# Editing a minibinder against a Paraburkholderia DUF4279 protein

The target is a DUF4279 domain-containing protein from Paraburkholderia.

Target sequence, possibly one domain of the protein: MSSHQCCLRGTLELRPNVDDQAVAHALGPLLDCRGKTYEKEVLEGAIDRTDAQTLHLSIDFWCTGGGYRIDEIDAAVESLGALVADGGYLELVDYDTGDTDAAITPYFVGETLRDRNLACVQYGLFQAEQWLTHRSEI

Starting binder sequence: MSLVTKILEEKLKETGNIAEALKYLYQKGIITESNAFMVNDAFKELVEEGFSPEEIIEALAKQ

Predicted starting complex, target first:
């Protein structure tokens, strides 16, 4: 049985006064399916709230067989949409091949379709900026 | 404002068309084909929801 090592990562700007309980509730689907508590993820560095208005995520997990965690990711991303100050994005990084480029799937986070589409435009232009910088280094 | 956003803005002003502006970026090797399609679709949805192209560019510049 092959399994995929995956990481959901990114940084989101939160609305004022979003507390840890609200974040824990929004991430519930991903925490529950992995048998983790919010407090444990903070201790392990998967969740970082050092800056109270910033949520940094680096959540590792395994996808096996049909156990691709898409439903749990979708639910968490939707719930985080109510907590962000502006639209943002997270990346699902799939390290399946190990010695080739990882597959990256963006998830756009925002309360409204407008916020998510703006985040999508921002992501695509940011990727172009990173791509341009990489080529200039060659 | 990032260099890529500035180029997109200039080409959007020249052509009046987001798809042509993104095609320019793709043809110059600045953006991938898949990212150009993704951005084009999101941009069009924003316009359908009432954003002007100028408002979209301004929002990108603030972030």
């Amino acid at each position: 049985m092959s399994s995929h090592q995956c990481c959901l990562r990114g940084t989101l700007e939160l609305r004022p006064n979003v507390d840890d309980q609200a974040v824990a509730h929004a991430l519930g689907p991903l925490l529950d399916c992995r048998g983790k508590t919010y407090e444990k993820e903070v201790l392990e560095g998967a969740i970082d709230r050092t800056d109270a208005q910033t949520l940094h995520l680096s959540i590792d997990f395994w996808c096996t067989g049909g156990g691709y965690r898409i439903d749990e990711i979708d639910a968490a991303v939707e719930s985080l949409g109510a907590l962000v100050a502006d639209g943002g994005y997270l990346e699902l990084v799939d390290y399946d091949t190990g010695d080739t480029d990882a597959a990256i799937t963006p998830y756009f986070v925002g309360e409204t379709l407008r916020d998510r589409n703006l985040a999508c435009v921002q992501y695509g232009l940011f990727q172009a900026e990173q791509w341009l910088t990489h080529r200039s280094e060659i | 404002m990032s260099l890529v956003t500035k180029i997109l803005e200039e080409k959007l002003k020249e052509t009046g068309n987001i798809a042509e502006a993104l095609k320019y970026l793709y043809q110059k090797g600045i953006i991938t084909e898949s990212n150009a399609f993704m951005v084009n679709d999101a941009f069009k949805e924003l316009v359908e929801e009432g954003f002007s192209p100028e408002e979209i560019i301004e929002a990108l510049a603030k972030q």

Nothing here is measured in a lab; all structures and outcomes come from computational prediction.

## Trial 1: I30→T

The binder's I30 sits in a loop and only grazes target A128, W131 and R135. It seems that I30→T, placed in the parent sequence (the best design so far), is unfavorable to predicted binding.

The variant has no reliable bound model, so its contacts can't be read. Such marginal contacts hardly explain the loss; perhaps isoleucine supports the loop better than the smaller, polar threonine. The edit is dropped.

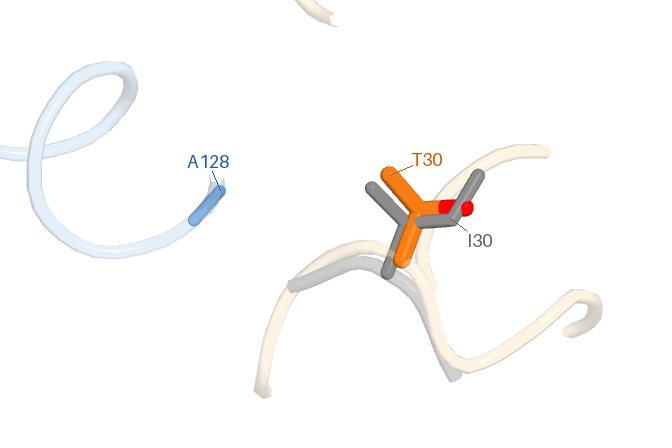
I30→T near target A128, with the old side chain in gray, the new one in orange and target residues in blue. The close-ups each come from a single predicted structure, whose polar contacts are dashed; the text counts only contacts that most of the models share.

## Trial 2: V39→L and L46→R

Both positions are on the binder's third helix, where V39 rests against target V121 and G124, and L46 against target R114, N117 and L118. With these edits, predicted binding comes out weaker than for the parent sequence.

The model can't place the binder with confidence. Leucine may crowd the space over G124, or arginine may be repelled by R114 while giving up hydrophobic contact with L118. Neither edit is kept.

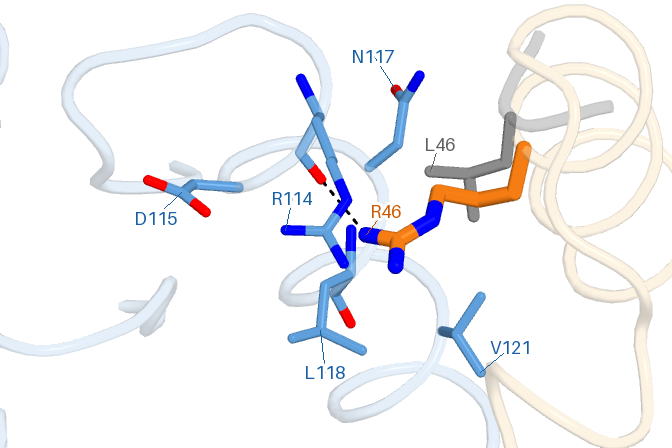
L46→R with target R114, D115, N117, L118 and V121.

## Trial 3: L46→E and E49→Y

The binder's L46 lies against target R114, N117 and L118. Further along helix 3, E49 packs against R114 and forms both a salt bridge and a backbone hydrogen bond with it. After these edits, the binder shows a large loss in predicted affinity relative to the parent sequence.

No dependable complex emerges. With both charges now tried at position 46, a plausible reading is that the spot needs a nonpolar side chain, though losing the E49 salt bridge could also contribute. Both edits are discarded.

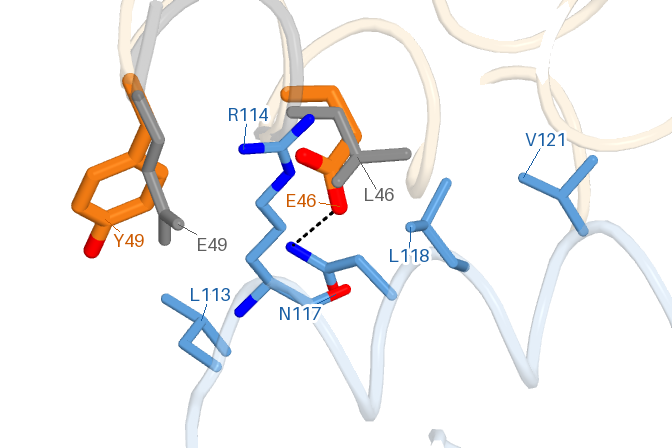
L46→E and E49→Y with target L113, R114, N117, L118 and V121.

## Trial 4: T32→Q and N35→Y

The binder's T32, in the loop before helix 3, has no consistent target contact. N35, on that helix, just brushes target G124 and Q127. For this pair, predicted binding to the target is much higher.

Q32 reaches target W131, and Y35 lies across target Y123, G124 and Q127, while binder E45 stops packing against target N117. The longer side chains probably cover surface that was left open, and a flat ring suits the space over a glycine. Their separate shares are unknown. Both edits enter the parent sequence.

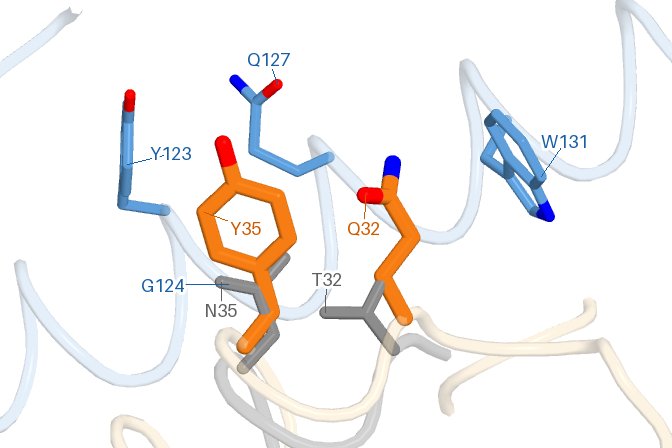
N35→Y and T32→Q with target Y123, G124, Q127 and W131.

## Trial 5: L8→M, M38→K, E45→Y and A59→I

On binder helix 1, L8 contacts target L125. On helix 3, M38 meets target F108, C120 and Y123, and E45 hydrogen-bonds to target N117. A59, on helix 4, is barely within reach of target L118 and Q122. The modelled variant carrying all four edits is seemingly a far weaker binder than the parent sequence.

Its position on the target is uncertain. M38→K is a reasonable suspect, since it brings a charge to a largely nonpolar patch, but any of the four could be responsible. None is kept.

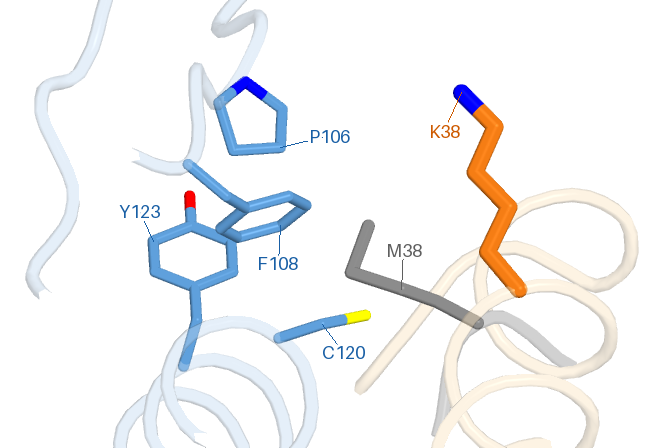
M38→K with target P106, F108, C120 and Y123.

## Trial 6: L46→M and E49→W

The binder's L46 still touches target R114, N117 and L118, while E49 now leans on target L113. Should these edits be made, recognition of the target is predicted to deteriorate.

M46 keeps N117 and L118 but loses R114, and W49 stays on L113. Binder F43 picks up target V121, and binder E45 packs against L113 and N117, yet these additions don't make up the difference. Leucine's branched shape may matter as well as its hydrophobicity, or tryptophan may be a poor substitute for an acid near R114. The parent sequence stands.

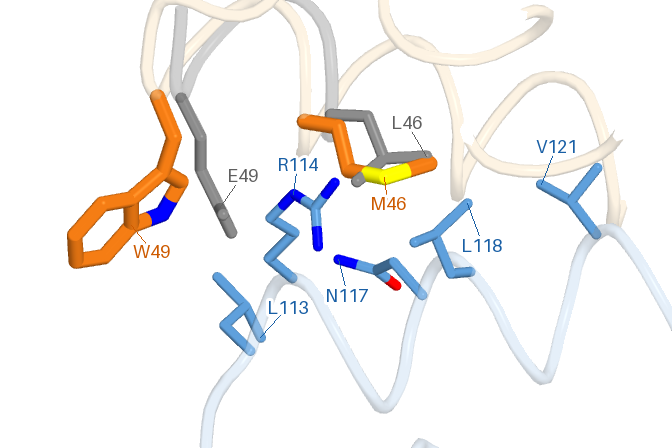
L46→M and E49→W with target L113, R114, N117, L118 and V121.

## Trial 7: E45→R

The binder's E45, on helix 3, hydrogen-bonds to target N117. It seems that E45→R, placed in the parent sequence, is inconsequential for predicted binding.

R45 also hydrogen-bonds to N117 and adds some packing against it. An asparagine amide can both donate and accept hydrogen bonds, and the tolerated charge reversal suggests that charge matters little here. The edit is not adopted.

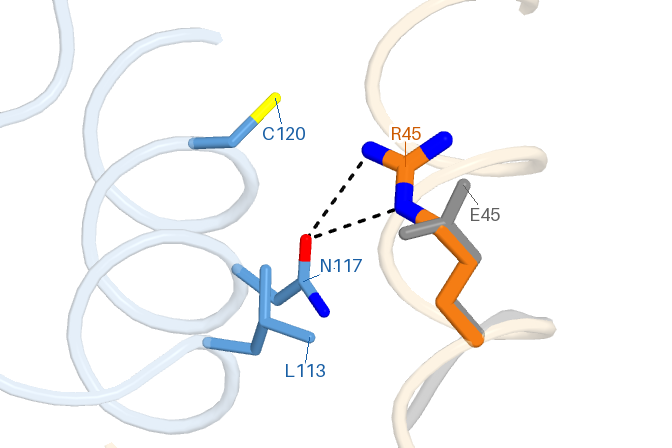
E45→R with target L113, N117 and C120.

## Trial 8: F51→M

The binder's F51 lies in the loop after helix 3, against target R114. With F51→M, predicted binding comes out stronger than for the parent sequence.

M51 retains R114 and also reaches target L118. A flexible methionine can probably settle between the arginine's aliphatic stem and the leucine more easily than a rigid ring. As the only edit, it earns the credit, and it joins Q32 and Y35 in the parent sequence.

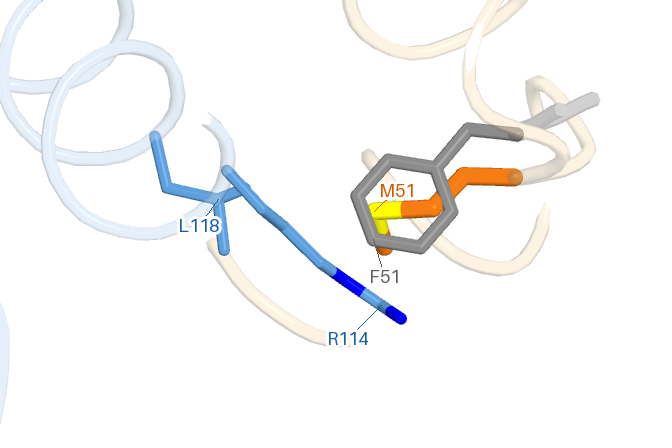
F51→M with target R114 and L118.

## Trial 9: M38→W

In the current parent sequence, M38 on binder helix 3 packs against target C120. After M38→W, the binder shows a steep loss in predicted affinity.

W38 contacts target P106 and Y123 instead of C120, and binder S2 loses a hydrogen bond to target E129. The indole is probably too bulky for methionine's place and may shift the whole binder, so hydrophobicity alone appears insufficient here. M38 stays.

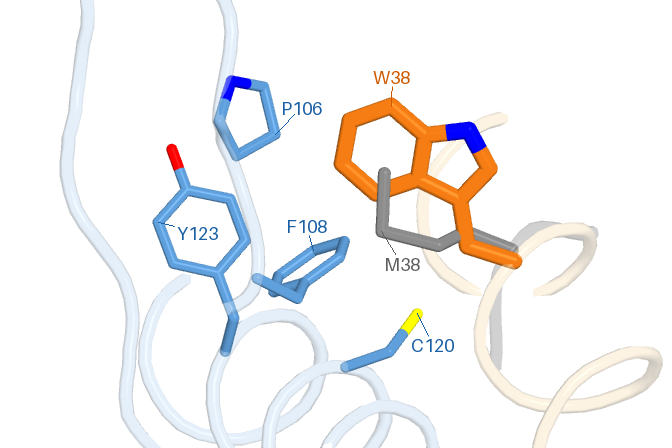
M38→W with target P106, F108, C120 and Y123.

## Trial 10: Y35→D and E49→D

On binder helix 3, Y35 covers target G124 and Q127, and E49 touches target L113. For these two edits, predicted binding to the target is steady.

D35 only skims Q127, and binder Q32 loses target W131. Meanwhile D49 makes a salt bridge and a backbone hydrogen bond with target R114. The gain at one end may offset the losses at the other, or the contacts of Y35 and Q32 may matter less than trial 4 suggests. Neither edit is carried forward.

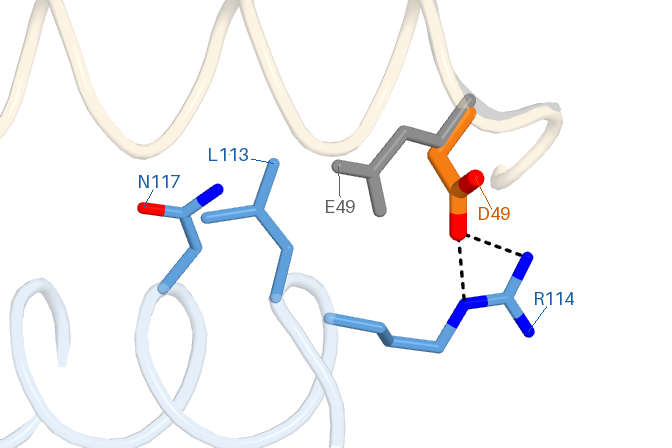
E49→D with target L113, R114 and N117.

## Trial 11: L60→V

The binder's L60, on helix 4, rests on target V121 and Q122. The modelled L60→V variant is seemingly no different from the parent sequence as a binder.

V60 reaches the same residues, so a smaller aliphatic side chain appears to be enough. Binder S2 and L3 lose their hydrogen bonds to target E129 without an evident cost. L60 is retained.

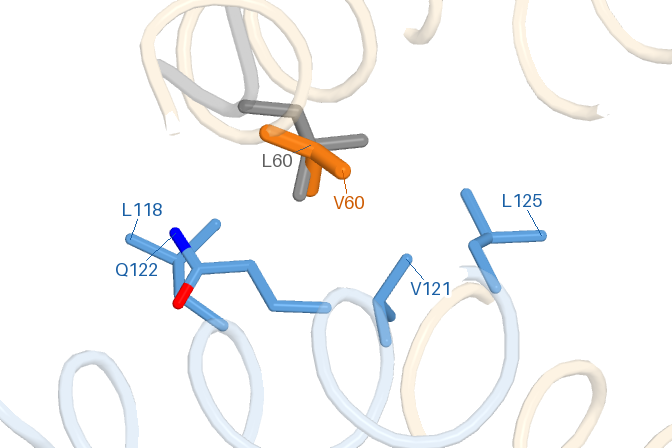
L60→V with target L118, V121, Q122 and L125.

## Trial 12: G29→S and A42→T

The binder's loop residue G29 makes backbone hydrogen bonds to target W131 and R135. A42, on helix 3, sits against target N117 and C120. Should both edits be made, recognition of the target is expected to worsen.

S29 keeps the bond to R135 but not the one to W131, and T42 adds target V121 to alanine's contacts. The loop may need a backbone shape that glycine adopts most easily, or the branched threonine may crowd a close fit between helices. Both edits are dropped.

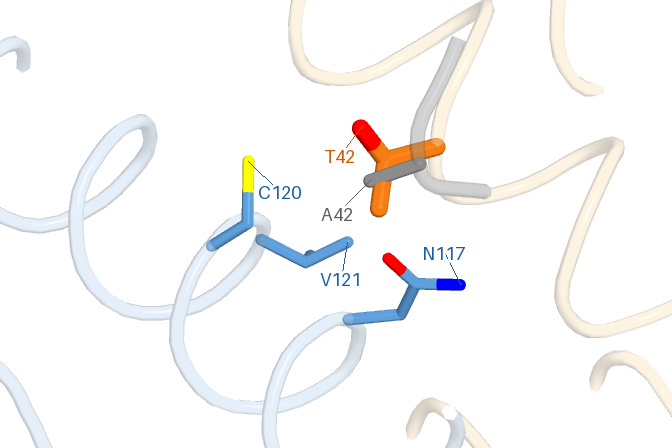
A42→T with target N117, C120 and V121.

## Trial 13: G29→Y and L46→Q

The binder's G29 bonds through its backbone to target W131 and R135, and L46 nestles against target R114, N117 and L118. It seems that this pair, placed in the parent sequence, is highly unfavorable to predicted binding.

The model finds no convincing way to dock the variant. Tyrosine may distort the glycine loop, and glutamine puts a polar group where leucine covered L118. Both ideas fit the earlier trials, though neither position is tested alone. The edits are rejected.

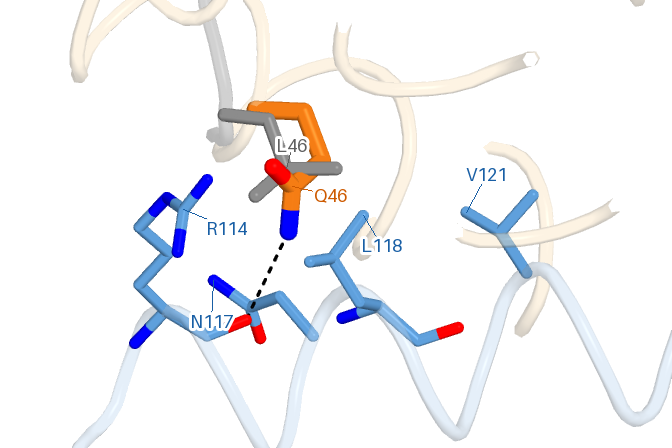
L46→Q with target R114, N117, L118 and V121.

## Trial 14: E45→A

The binder's E45 has its hydrogen bond to target N117. With E45→A, predicted binding comes out about equal to the parent sequence.

A45 hardly touches N117, and binder E49 gains packing against target R114. Since glutamate, arginine and alanine perform alike, the hydrogen bond probably contributes little, as is common where water can take its place. The parent sequence is unchanged.

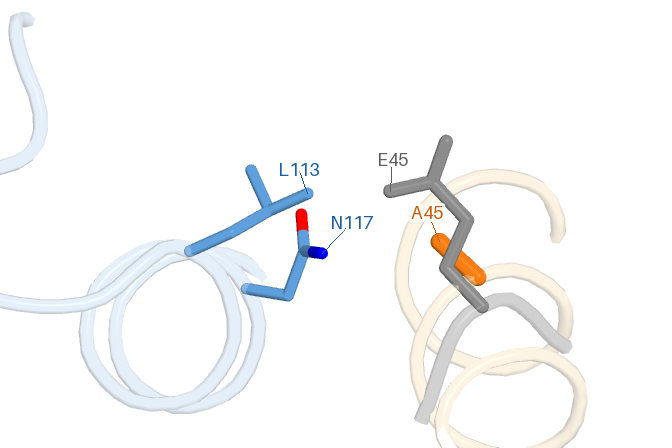
E45→A with target L113 and N117.

## Trial 15: K44→L

The binder's K44 is on helix 3 but makes no lasting target contact. After K44→L, the binder shows parity in predicted affinity with the parent sequence.

L44 doesn't engage the target either, and binder Q63 loses its contact with target Q122 to no apparent effect. Extra hydrophobicity presumably has nothing to offer where it can't reach the target. K44 remains.

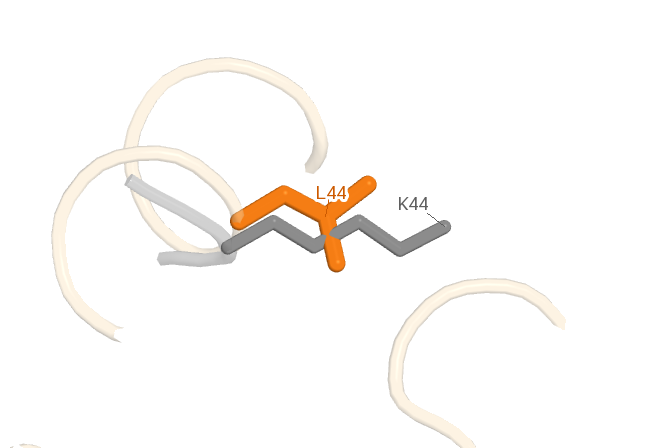
K44→L, with no target residue close enough to be drawn.

## Trial 16: V4→H, Y35→T, M38→V and A42→V

On binder helix 1, V4 packs against target A128 and E129 and makes a backbone hydrogen bond to E129. On helix 3, Y35 meets target G124 and Q127, M38 meets target C120, and A42 meets target N117 and C120. For these four edits, predicted binding to the target is far lower.

There is no trustworthy bound model to inspect. Histidine may fit poorly in valine's place, and three beta-branched residues could both destabilize helix 3 and reshape its binding face. The cause can't be isolated, and nothing is kept.

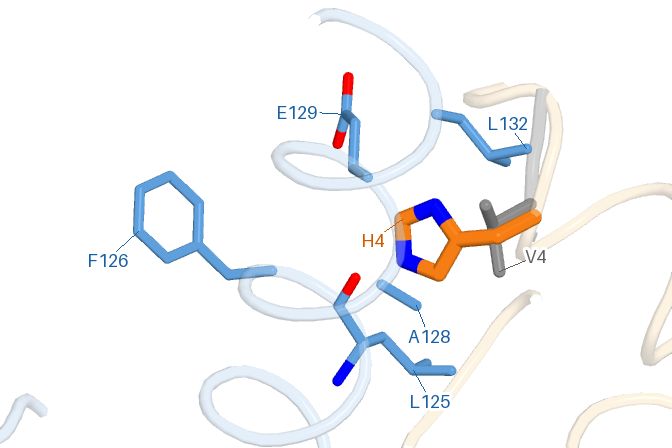
V4→H with target L125, F126, A128, E129 and L132.

## Trial 17: S34→K, F43→W, E45→A and A59→E

On binder helix 3, S34 has no regular target contact, F43 just grazes target V121, and E45 hydrogen-bonds to target N117. On helix 4, A59 touches target L118. The modelled variant with these four edits is seemingly a stronger binder than the parent sequence.

W43 now packs against V121, and E59 keeps the L118 contact. K34 stays clear of the target, while A45 barely reaches N117. Binder E49 gains target R114, and binder L60 gains target L125.

Fuller coverage of the hydrophobic V121 and L125 is a plausible reason for the gain. E45→A makes no difference alone in trial 14, which points toward the other edits without singling one out. All four are kept.

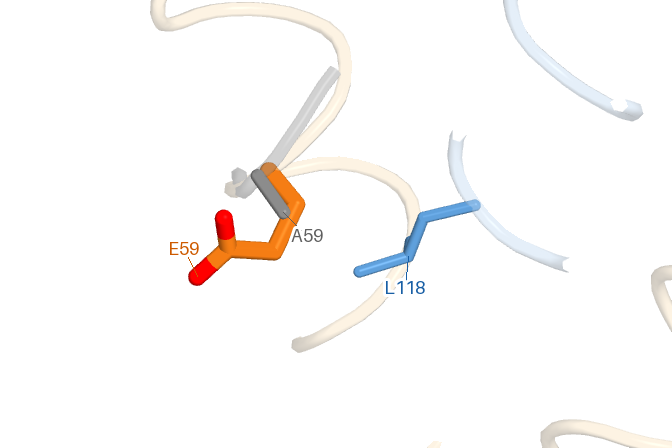
A59→E with target L118.

## The best design and what the target wants

The best design carries T32→Q, S34→K, N35→Y, F43→W, E45→A, F51→M and A59→E. It is predicted to bind far better than the starting design, with a confidently modelled interface.

Final sequence: MSLVTKILEEKLKETGNIAEALKYLYQKGIIQEKYAFMVNDAWKALVEEGMSPEEIIEELAKQ

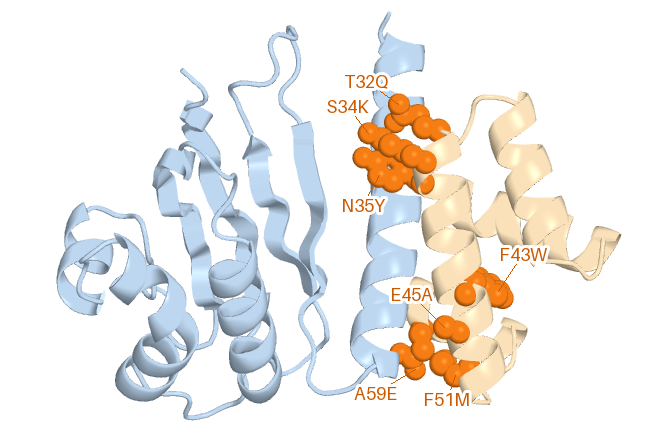
The whole final complex, with the target in pale blue, the binder in pale orange and side chains that differ from the start as orange spheres.

The predictions favor close-fitting nonpolar side chains along the target's helical surface from R114 to A128. On the binder, that means L46 and a flexible M51 over target R114 and L118, a slender M38 and a small A42 at target C120, and V39 and W43 at target V121. Binder L8 and L60 cover target L125, and valine also serves at position 60. Of the preferences here, those for M51 over phenylalanine and M38 over tryptophan are the clearest, as each comes from a single edit.

Toward the other end, the predictions favor keeping binder V4 against target A128 and E129, G29 for its backbone bonds to target W131 and R135, and I30 beside it. Binder Q32 and Y35 help as a pair, reaching target W131, G124 and Q127, though Y35 is replaceable in at least one combination. An acid at binder position 49 suits the nearby target R114, while positions 44 and 45 look permissive.

The predictions argue against a bulky ring at binder position 38 and threonine at 30. With less certainty, because these edits come with others, they also disfavor charged or polar residues at 46, lysine at 38, beta-branching at 42 and replacing the glycine at 29.